The binder covers a patch of TsaE, a tRNA threonylcarbamoyladenosine biosynthesis protein from Pseudomonadota, where helices, strands and loops bring aromatic and aliphatic side chains together with acidic ones. Every structure here is modelled, and every gain, loss or lack of change is a computed estimate, not a measurement.

Target sequence: MNVFLADEAETLAFAGRFFAERVRPGWVVYLHGQLGAGKTTFVRGCLRATGYQGIVKSPTYTLVEEYRLDNGLTLYHFDLYRLNDSSELEWMGIRDYFRPDSIAFIEWPERGAGLLPAPDAEVALKPQGQGRVIGLTEASSTTAD

Starting design, a 65-residue minibinder: MSAEEELRRLIRKGRAEAYALYKQAKDKERAREYADAGHRAVEAGNYALFFRILADFRRDVERSQ

Computed backbone of the complex, before any changes:
């Protein structure tokens, strides 16, 4: 689905509703979009829905930022923009972050292709005027039980 | 928190630090050698060696600044 969001406040509100209504423990969410498209604002909106009131910045140089949530879950925010090759993800043990009690938001997921789990949802942000258009896709629940 | 869970957390944090040190390092070839050695130590289950490598890496980057 595609939604136009007129400003940062609407982006934060949309992200908060998405997190509260759709996101489940263990989810991996891919964030697509150019620099400045609103990916980090989207993560901030999700974290605000948990009651987190602190600063949220993209971990461009640190690769990952960890947020312990009040409900016992951990949210990991990744930014793979500066990733040069797959060895860097192996050095950090990326697979250890994707657990049933975690939620992961990944900016620039294409940089980690081959080493990331399949996403449960993908969010694409494109600037448009002073706002942005958000495309949201959720993976179909197809179980091979 | 169990001792195993605490160790896993310390290793995770140490691996994230190794990545950050690699990005800071001016000599990328030597930094990669440290990072690769640390990764191999973790894969071999030699965590004492991993933390020693991490300490050496940190000092090397600090000296090179």
């Amino acid at each position: 689905m595609n939604v136009f969001l007129a400003d940062e406040a609407e982006t934060l509100a949309f992200a908060g509703r998405f997190f509260a209504e759709r996101v489940r423990p263990g989810w991996v969410v891919y964030l697509h979009g150019q620099l400045g498209a609103g990916k980090t604002t989207f993560v901030r909106g999700c974290l605000r829905a948990t009651g987190y009131q602190g600063i949220v910045k993209s971990p461009t140089y640190t690769l990952v930022e960890e947020y312990r949530l009040d409900n016992g879950l951990t949210l990991y925010h990744f930014d793979l923009y500066r990733l040069n090759d797959s060895s860097e993800l192996e050095w950090m043990g990326i697979r250890d972050y994707f657990r049933p009690d975690s939620i992961a938001f990944i900016e620039w997921p294409e940089r980690g292709a081959g080493l990331l789990p399949a996403p449960d949802a993908e969010v694409a942000l494109k600037p448009q005027g002073q706002g942005r258009v958000i495309g949201l896709t959720e993976a179909s629940s197809t179980t091979a039980d | 928190m169990s001792a195993e869970e605490e160790l896993r957390r310390l290793i995770r944090k140490g691996r994230a630090e190794a990545y950050a040190l690699y990005k800071q390092a001016k000599d990328k070839e030597r930094a990669r050698e440290y990072a690769d050695a640390g990764h191999r130590a973790v894969e071999a289950g030699n965590y004492a060696l991993f933390f020693r490598i991490l300490a050496d890496f940190r000092r090397d980057v600090e000296r090179s600044q």

The binder's first helix runs from Arg12, paired with target Glu66, past Arg15 and Tyr19 to Lys23, paired with target Glu88. Its second helix sets Arg32, Ala35, Asp36 and His39 around target Trp91. Below, residues numbered under 40 are the binder's, and those from 60 upward are the target's. Each trial alters the working design, meaning the best so far.

What does p.Ala35Ile do in the binder's second helix?

Prediction: Binding is reduced. Ala35 rests against target Trp91, whereas the isoleucine variant cannot be placed reliably. A side chain that branches so near the backbone may fit poorly beside the indole ring.

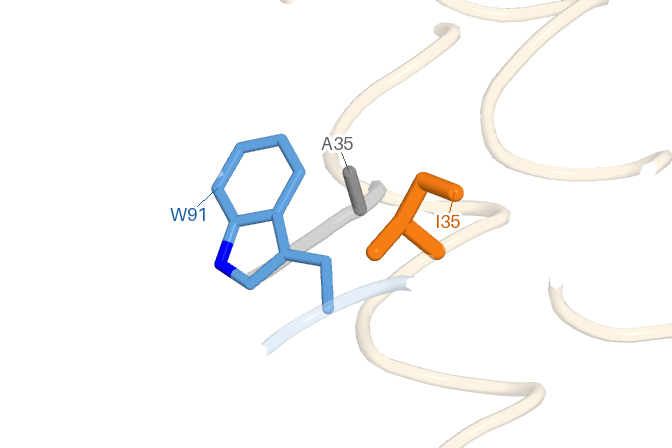
Close-up of p.Ala35Ile by target Trp91, with the old side chain gray, the new one orange and target residues blue. Each close-up shows one of several predicted models, with close polar atoms joined by dashes; the discussion ignores those that don't recur across predictions.

How does p.Ala35Met fare at the same position?

Prediction: The modelled interface improves, and this becomes the working design. Met35 keeps the contact with target Trp91, while binder Tyr19 gains a hydrogen bond to Glu88 and contact with Met92. Unbranched, flexible methionine can probably mould itself to the ring.

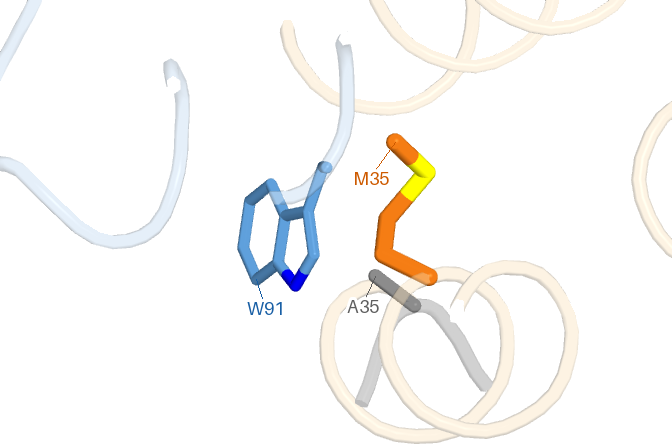
The swap p.Ala35Met beside target Trp91.

What follows from p.Arg12Glu/p.Tyr19Asp/p.Met35Tyr?

Prediction: Affinity falls sharply, and no dependable complex emerges. Arg12 pairs with target Glu66 and Tyr19 hydrogen-bonds to Glu88, so acids in their place would probably be repelled. The effect of Tyr35, by Trp91, cannot be separated out.

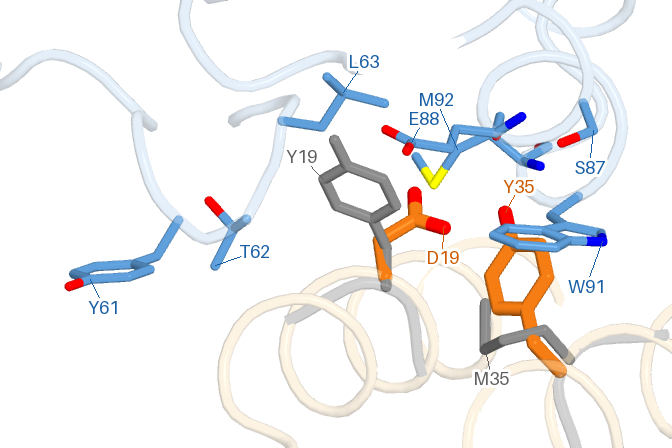
The swaps p.Tyr19Asp/p.Met35Tyr laid onto the earlier pose, near target Leu63, Glu88 and Trp91.

How does the first helix respond to p.Ala16Val/p.Tyr19Trp/p.Ala20Val?

Prediction: Binding is improved, and all three swaps are carried forward. Val16 reaches target Met92, which alanine only grazed. Trp19 retains Leu63, Met92 and the Glu88 hydrogen bond, and exchanges Thr62 for Arg82. Position 20 stays marginal, near Tyr61 and Thr62. Added nonpolar surface plausibly helps, though no single swap can take the credit.

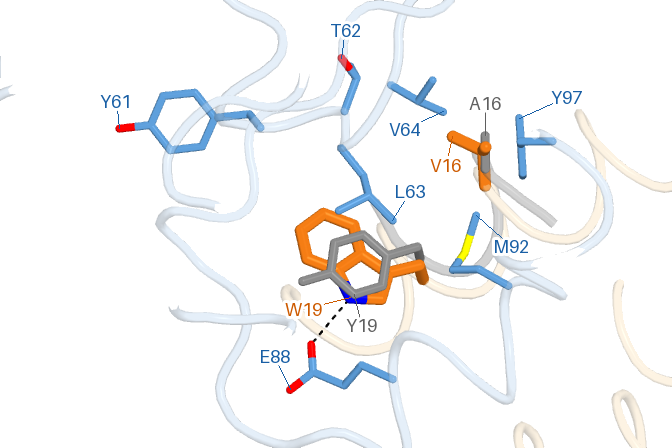
The swaps p.Tyr19Trp/p.Ala16Val among target Leu63, Val64, Glu88 and Met92.

What happens with p.Trp19Tyr/p.Val20Ala/p.Met35Ala?

Prediction: The modelled interface deteriorates greatly. Tyr19 keeps target Leu63 but loses Arg82, Met92 and the Glu88 hydrogen bond. Ala20 has no lasting contact, and Ala35 still meets Trp91. The smaller side chains seem to loosen the fit, although binder Arg15 gains a salt bridge to Asp96.

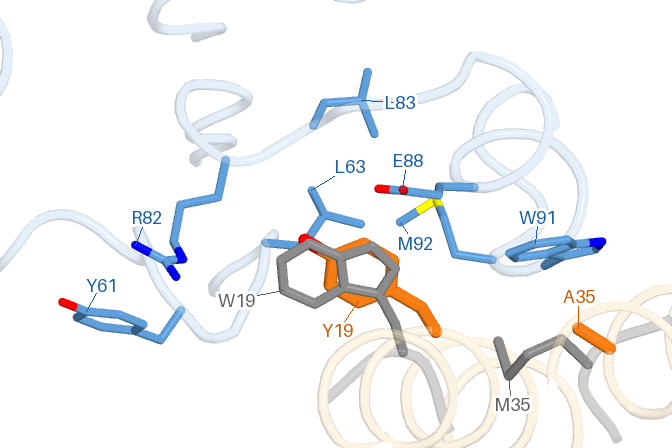
The swaps p.Trp19Tyr/p.Met35Ala with target Leu63, Arg82, Glu88 and Trp91.

Where does p.Arg15Lys/p.Val16Met/p.Asp36Ile lead?

Prediction: Binding is much reduced, and the binder's placement becomes uncertain. In the working design, Arg15 hydrogen-bonds to the backbone of target Trp91, Val16 touches Met92, and Asp36 hydrogen-bonds to Trp91. Lysine keeps the charge but lacks arginine's spread of hydrogen-bond donors, one possible cause among several.

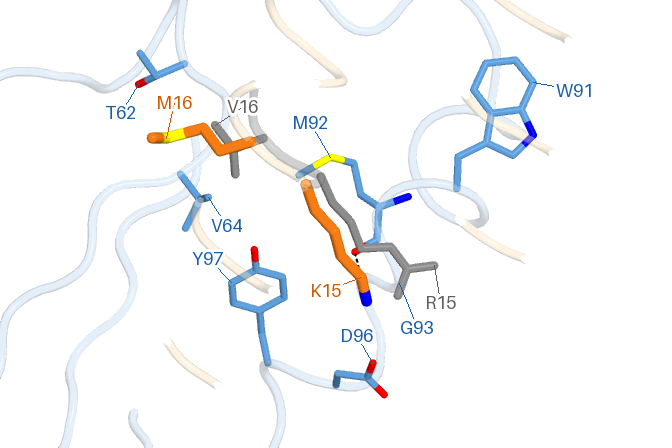
The swaps p.Arg15Lys/p.Val16Met near target Val64, Trp91 and Met92.

What is the effect of p.Lys23Glu/p.Arg32Asn/p.His39Tyr?

Prediction: Affinity drops steeply, with no trustworthy arrangement of the two chains. Lys23 and Arg32 form salt bridges with target Glu88 and Asp85, and His39 bonds to the Glu90 backbone. Removing both positive charges and putting an acid near Glu88 probably suits this acidic stretch badly.

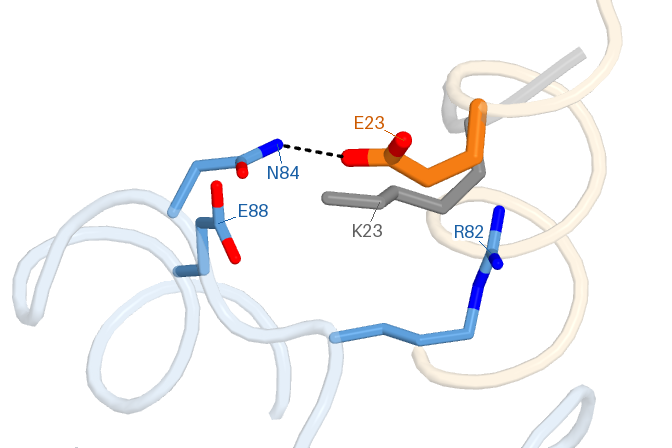
The swap p.Lys23Glu by target Arg82, Asn84 and Glu88.

How does p.Arg15Ile/p.Val16Gln/p.Trp19Val compare?

Prediction: These swaps are expected to weaken binding greatly. Ile15 touches target Met92 but cannot make arginine's bond to the Trp91 backbone. Val19 loses Arg82, Met92 and the Glu88 hydrogen bond. Gln16 leaves Met92 and bonds to the Val64 backbone, apparently too little compensation.

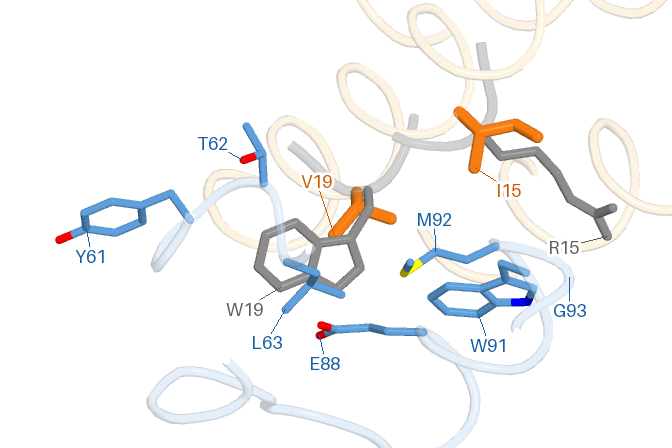
The swaps p.Trp19Val/p.Arg15Ile with target Leu63, Glu88, Trp91 and Met92.

And p.Val16Gln/p.Trp19His/p.Arg32Val?

Prediction: Binding is reduced. Gln16 again bonds to the target's Val64 backbone. His19 preserves Leu63, Met92 and the Glu88 hydrogen bond but misses Arg82, while Val32 keeps Trp91 without the Asp85 salt bridge. The smaller ring may be only a partial substitute for tryptophan.

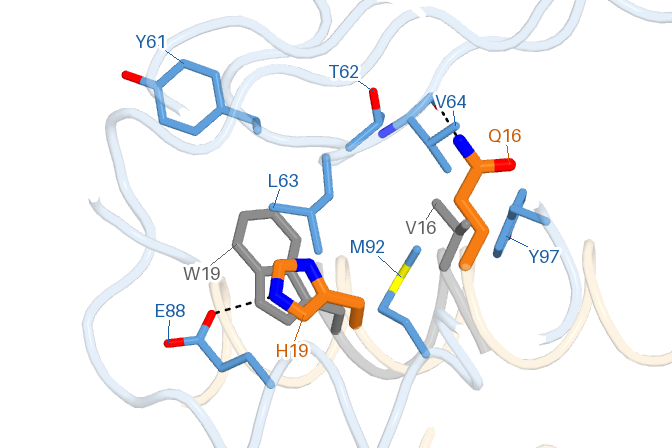
The swaps p.Trp19His/p.Val16Gln among target Leu63, Val64, Glu88 and Met92.

What comes of p.Arg9His/p.Lys23Arg/p.Asp36Glu?

Prediction: The modelled interface deteriorates markedly. Arg23 loses lysine's salt bridge to target Glu88 and brings its charge close to Arg82, a likely source of repulsion. His9 replaces a salt bridge to Glu66 with a hydrogen bond, and Glu36 touches Trp91 without bonding to it.

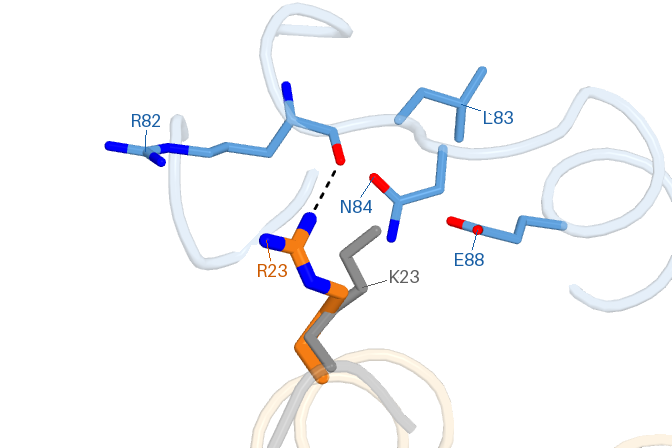
The swap p.Lys23Arg beside target Arg82 and Glu88.

What does p.Arg15Ala/p.Tyr22Ser/p.Asp36Ser do?

Prediction: Affinity falls a long way. Ala15 retains target Met92 but not the bond to the Trp91 backbone. Ser22 gives up tyrosine's contacts with Glu88 and Trp91, and Ser36 only brushes Trp91. Together, these short side chains probably leave that ring poorly enclosed.

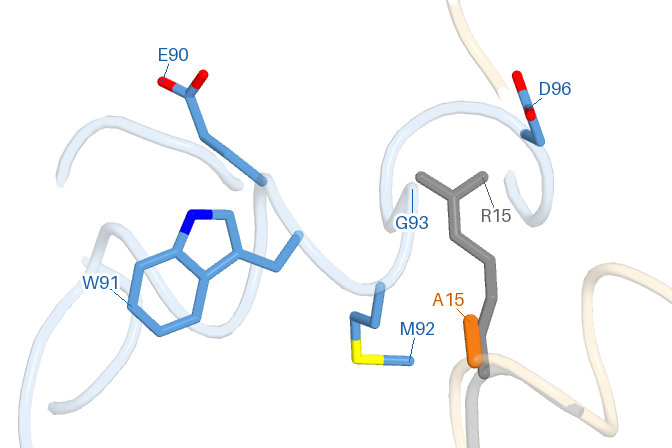
The swap p.Arg15Ala near target Trp91, Met92 and Asp96.

How is binding affected by p.Ile11Leu/p.Trp19Tyr/p.Lys23His?

Prediction: It is reduced. Position 11 makes no lasting target contact with either residue. Tyr19 gains Thr62 but loses Arg82 and the Glu88 hydrogen bond. His23 offers Glu88 a hydrogen bond in place of a salt bridge and also leaves Arg82, suggesting a looser hold on that target loop.

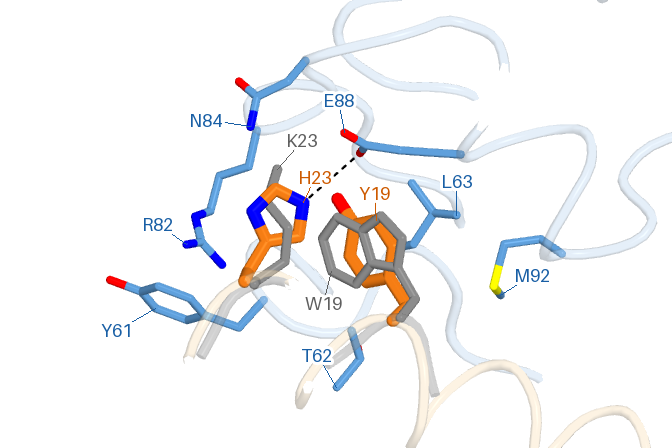
The swaps p.Trp19Tyr/p.Lys23His with target Leu63, Arg82 and Glu88.

What results from p.Arg12Tyr/p.Arg15Asn/p.Met35Tyr?

Prediction: Binding is greatly reduced, and the model settles on no credible complex. Arg12 engages target Glu66, Tyr76 and Tyr97, while Arg15 reaches the Trp91 backbone. Neutral replacements probably cannot reproduce these long polar links, and Tyr35 may also crowd Trp91.

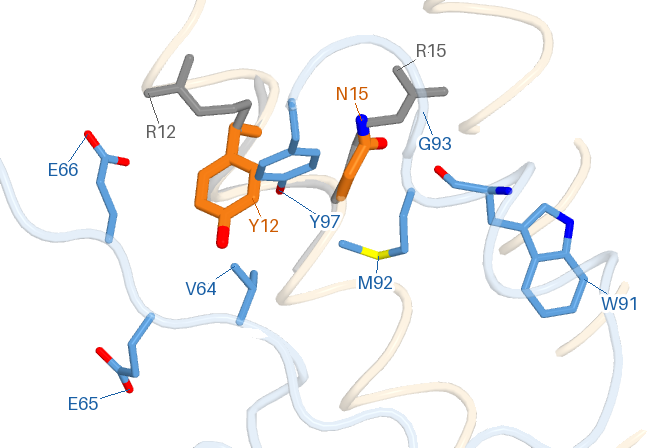
The swaps p.Arg12Tyr/p.Arg15Asn laid onto the earlier pose, near target Glu66, Trp91 and Tyr97.

How does the design take p.Arg9Asn/p.Arg12Met/p.Lys23Asn?

Prediction: A large fall in affinity results. Positions 9 and 12 lose their salt bridges to target Glu66, though Met12 still lies against Tyr97. Asn23 loses Glu88 and merely skims Arg82 and Asn84. Nonpolar contact apparently cannot make up for the missing charge pairs.

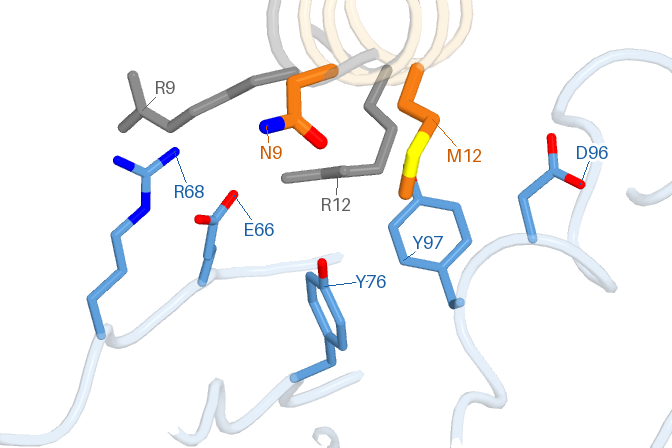
The swaps p.Arg12Met/p.Arg9Asn by target Glu66, Arg68 and Tyr97.

What does p.Arg15Phe do alone?

Prediction: The modelled interface deteriorates severely. Phe15 keeps target Met92 but cannot hydrogen-bond to the Trp91 backbone. Binder His39 picks up such a bond, yet Val16 loses Met92, Arg32 loses Asp85, and Asp36 loses its bond to Trp91. This isolated swap suggests that Arg15 helps seat both helices.

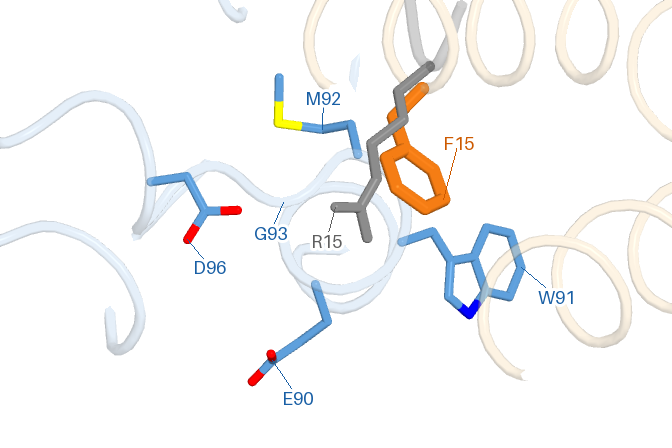
The swap p.Arg15Phe beside target Glu90, Trp91, Met92 and Asp96.

What happens with p.Arg9Tyr/p.Leu10Arg/p.Asp36Val?

Prediction: Affinity rises, giving a new working design. Val36 trades a hydrogen bond for nonpolar contact with target Trp91. Tyr9 only grazes Glu66, giving up the salt bridge, and position 10 stays clear of the target. Binder Arg15 gains a salt bridge to Asp96 and His39 settles against Glu90, while Val16 and Trp19 lose Met92 and Arg12 loses Tyr76. Removing an acid near an acidic surface may help, but the swaps are not tested separately.

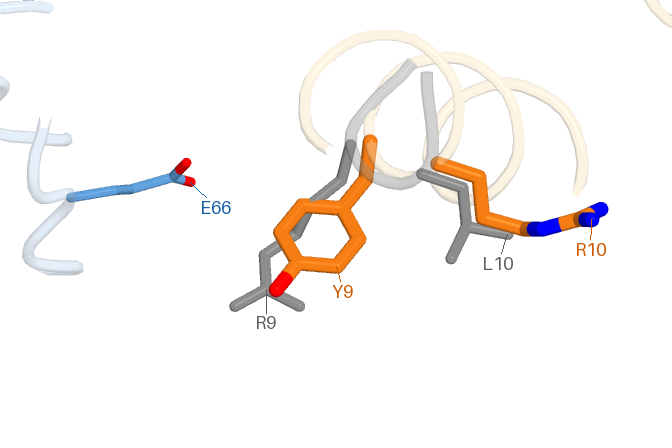
The swaps p.Arg9Tyr/p.Leu10Arg with target Glu66.

Where does p.Trp19Phe/p.Arg32Gly/p.His39Phe leave the design?

Prediction: Binding is sharply reduced, with no reliable placement on the target. Phenylalanine cannot donate the hydrogen bonds that Trp19 makes to target Glu88 and His39 to the Glu90 backbone. Glycine removes the side chain that meets Trp91 and may also destabilize the second helix.

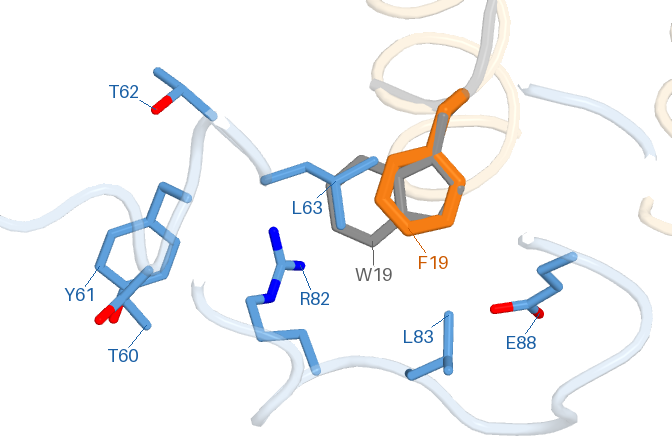
The swap p.Trp19Phe among target Leu63, Arg82, Leu83 and Glu88.

What is the effect of p.Tyr9Pro?

Prediction: The swap is expected to weaken binding. Only a faint contact with target Glu66 disappears, and binder Arg12 regains its bond to Tyr76, so the contacts explain little. Proline, lacking a backbone NH, may disturb the first helix.

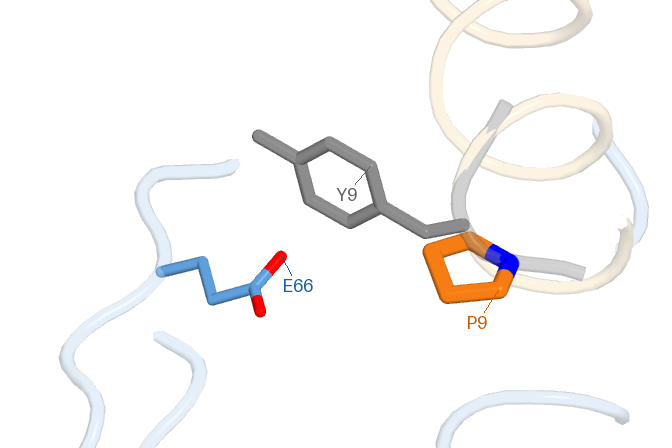
The swap p.Tyr9Pro near target Glu66.

How does p.Arg12Glu/p.Arg15Gln/p.His39Arg fare?

Prediction: Affinity falls heavily, and no convincing complex forms. Glu12 would face target Glu66 with a like charge, and Gln15 cannot keep the Asp96 salt bridge. Arg39 may also fit poorly where histidine meets Glu90 and Trp91.

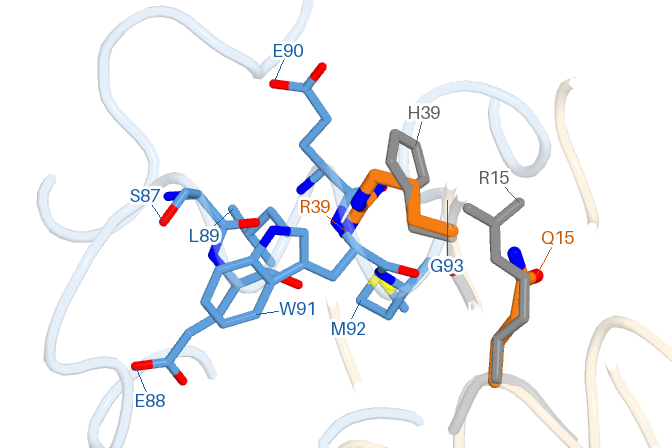
The swaps p.His39Arg/p.Arg15Gln laid onto the earlier pose, near target Glu90, Trp91 and Met92.

The best design overall carries p.Arg9Tyr/p.Leu10Arg/p.Ala16Val/p.Tyr19Trp/p.Ala20Val/p.Ala35Met/p.Asp36Val. Its predicted binding is far better than the starting design's, and its interface is modelled with confidence.

Final design: MSAEEELRYRIRKGRVEAWVLYKQAKDKERAREYMVAGHRAVEAGNYALFFRILADFRRDVERSQ

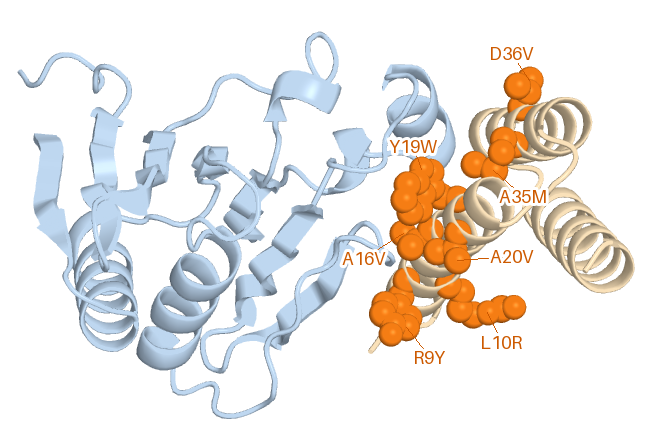
The whole final complex, with the target pale blue, the binder pale orange and side chains that differ from the start as orange spheres.

The predictions favor a binder that encloses target Trp91, here with Tyr22, Arg32, Met35, Val36 and His39. Flexible methionine suits position 35, and position 36 can do without a hydrogen bond. Along the first helix, they favor valine at 16, against target Val64, and tryptophan at 19, which covers Leu63, Arg82 and Leu83 while bonding to Glu88.

They also favor well-placed positive charges: Arg12 for target Glu66, Lys23 for Glu88, and Arg15 for Asp96 and the backbone of Glu90 and Trp91. Single swaps argue against phenylalanine at 15, isoleucine at 35 and proline at 9. Combined swaps, which are less conclusive, warn against acids at 12, 19 or 23, smaller side chains at 19 or 22, and arginine at 23, close to the target's own Arg82.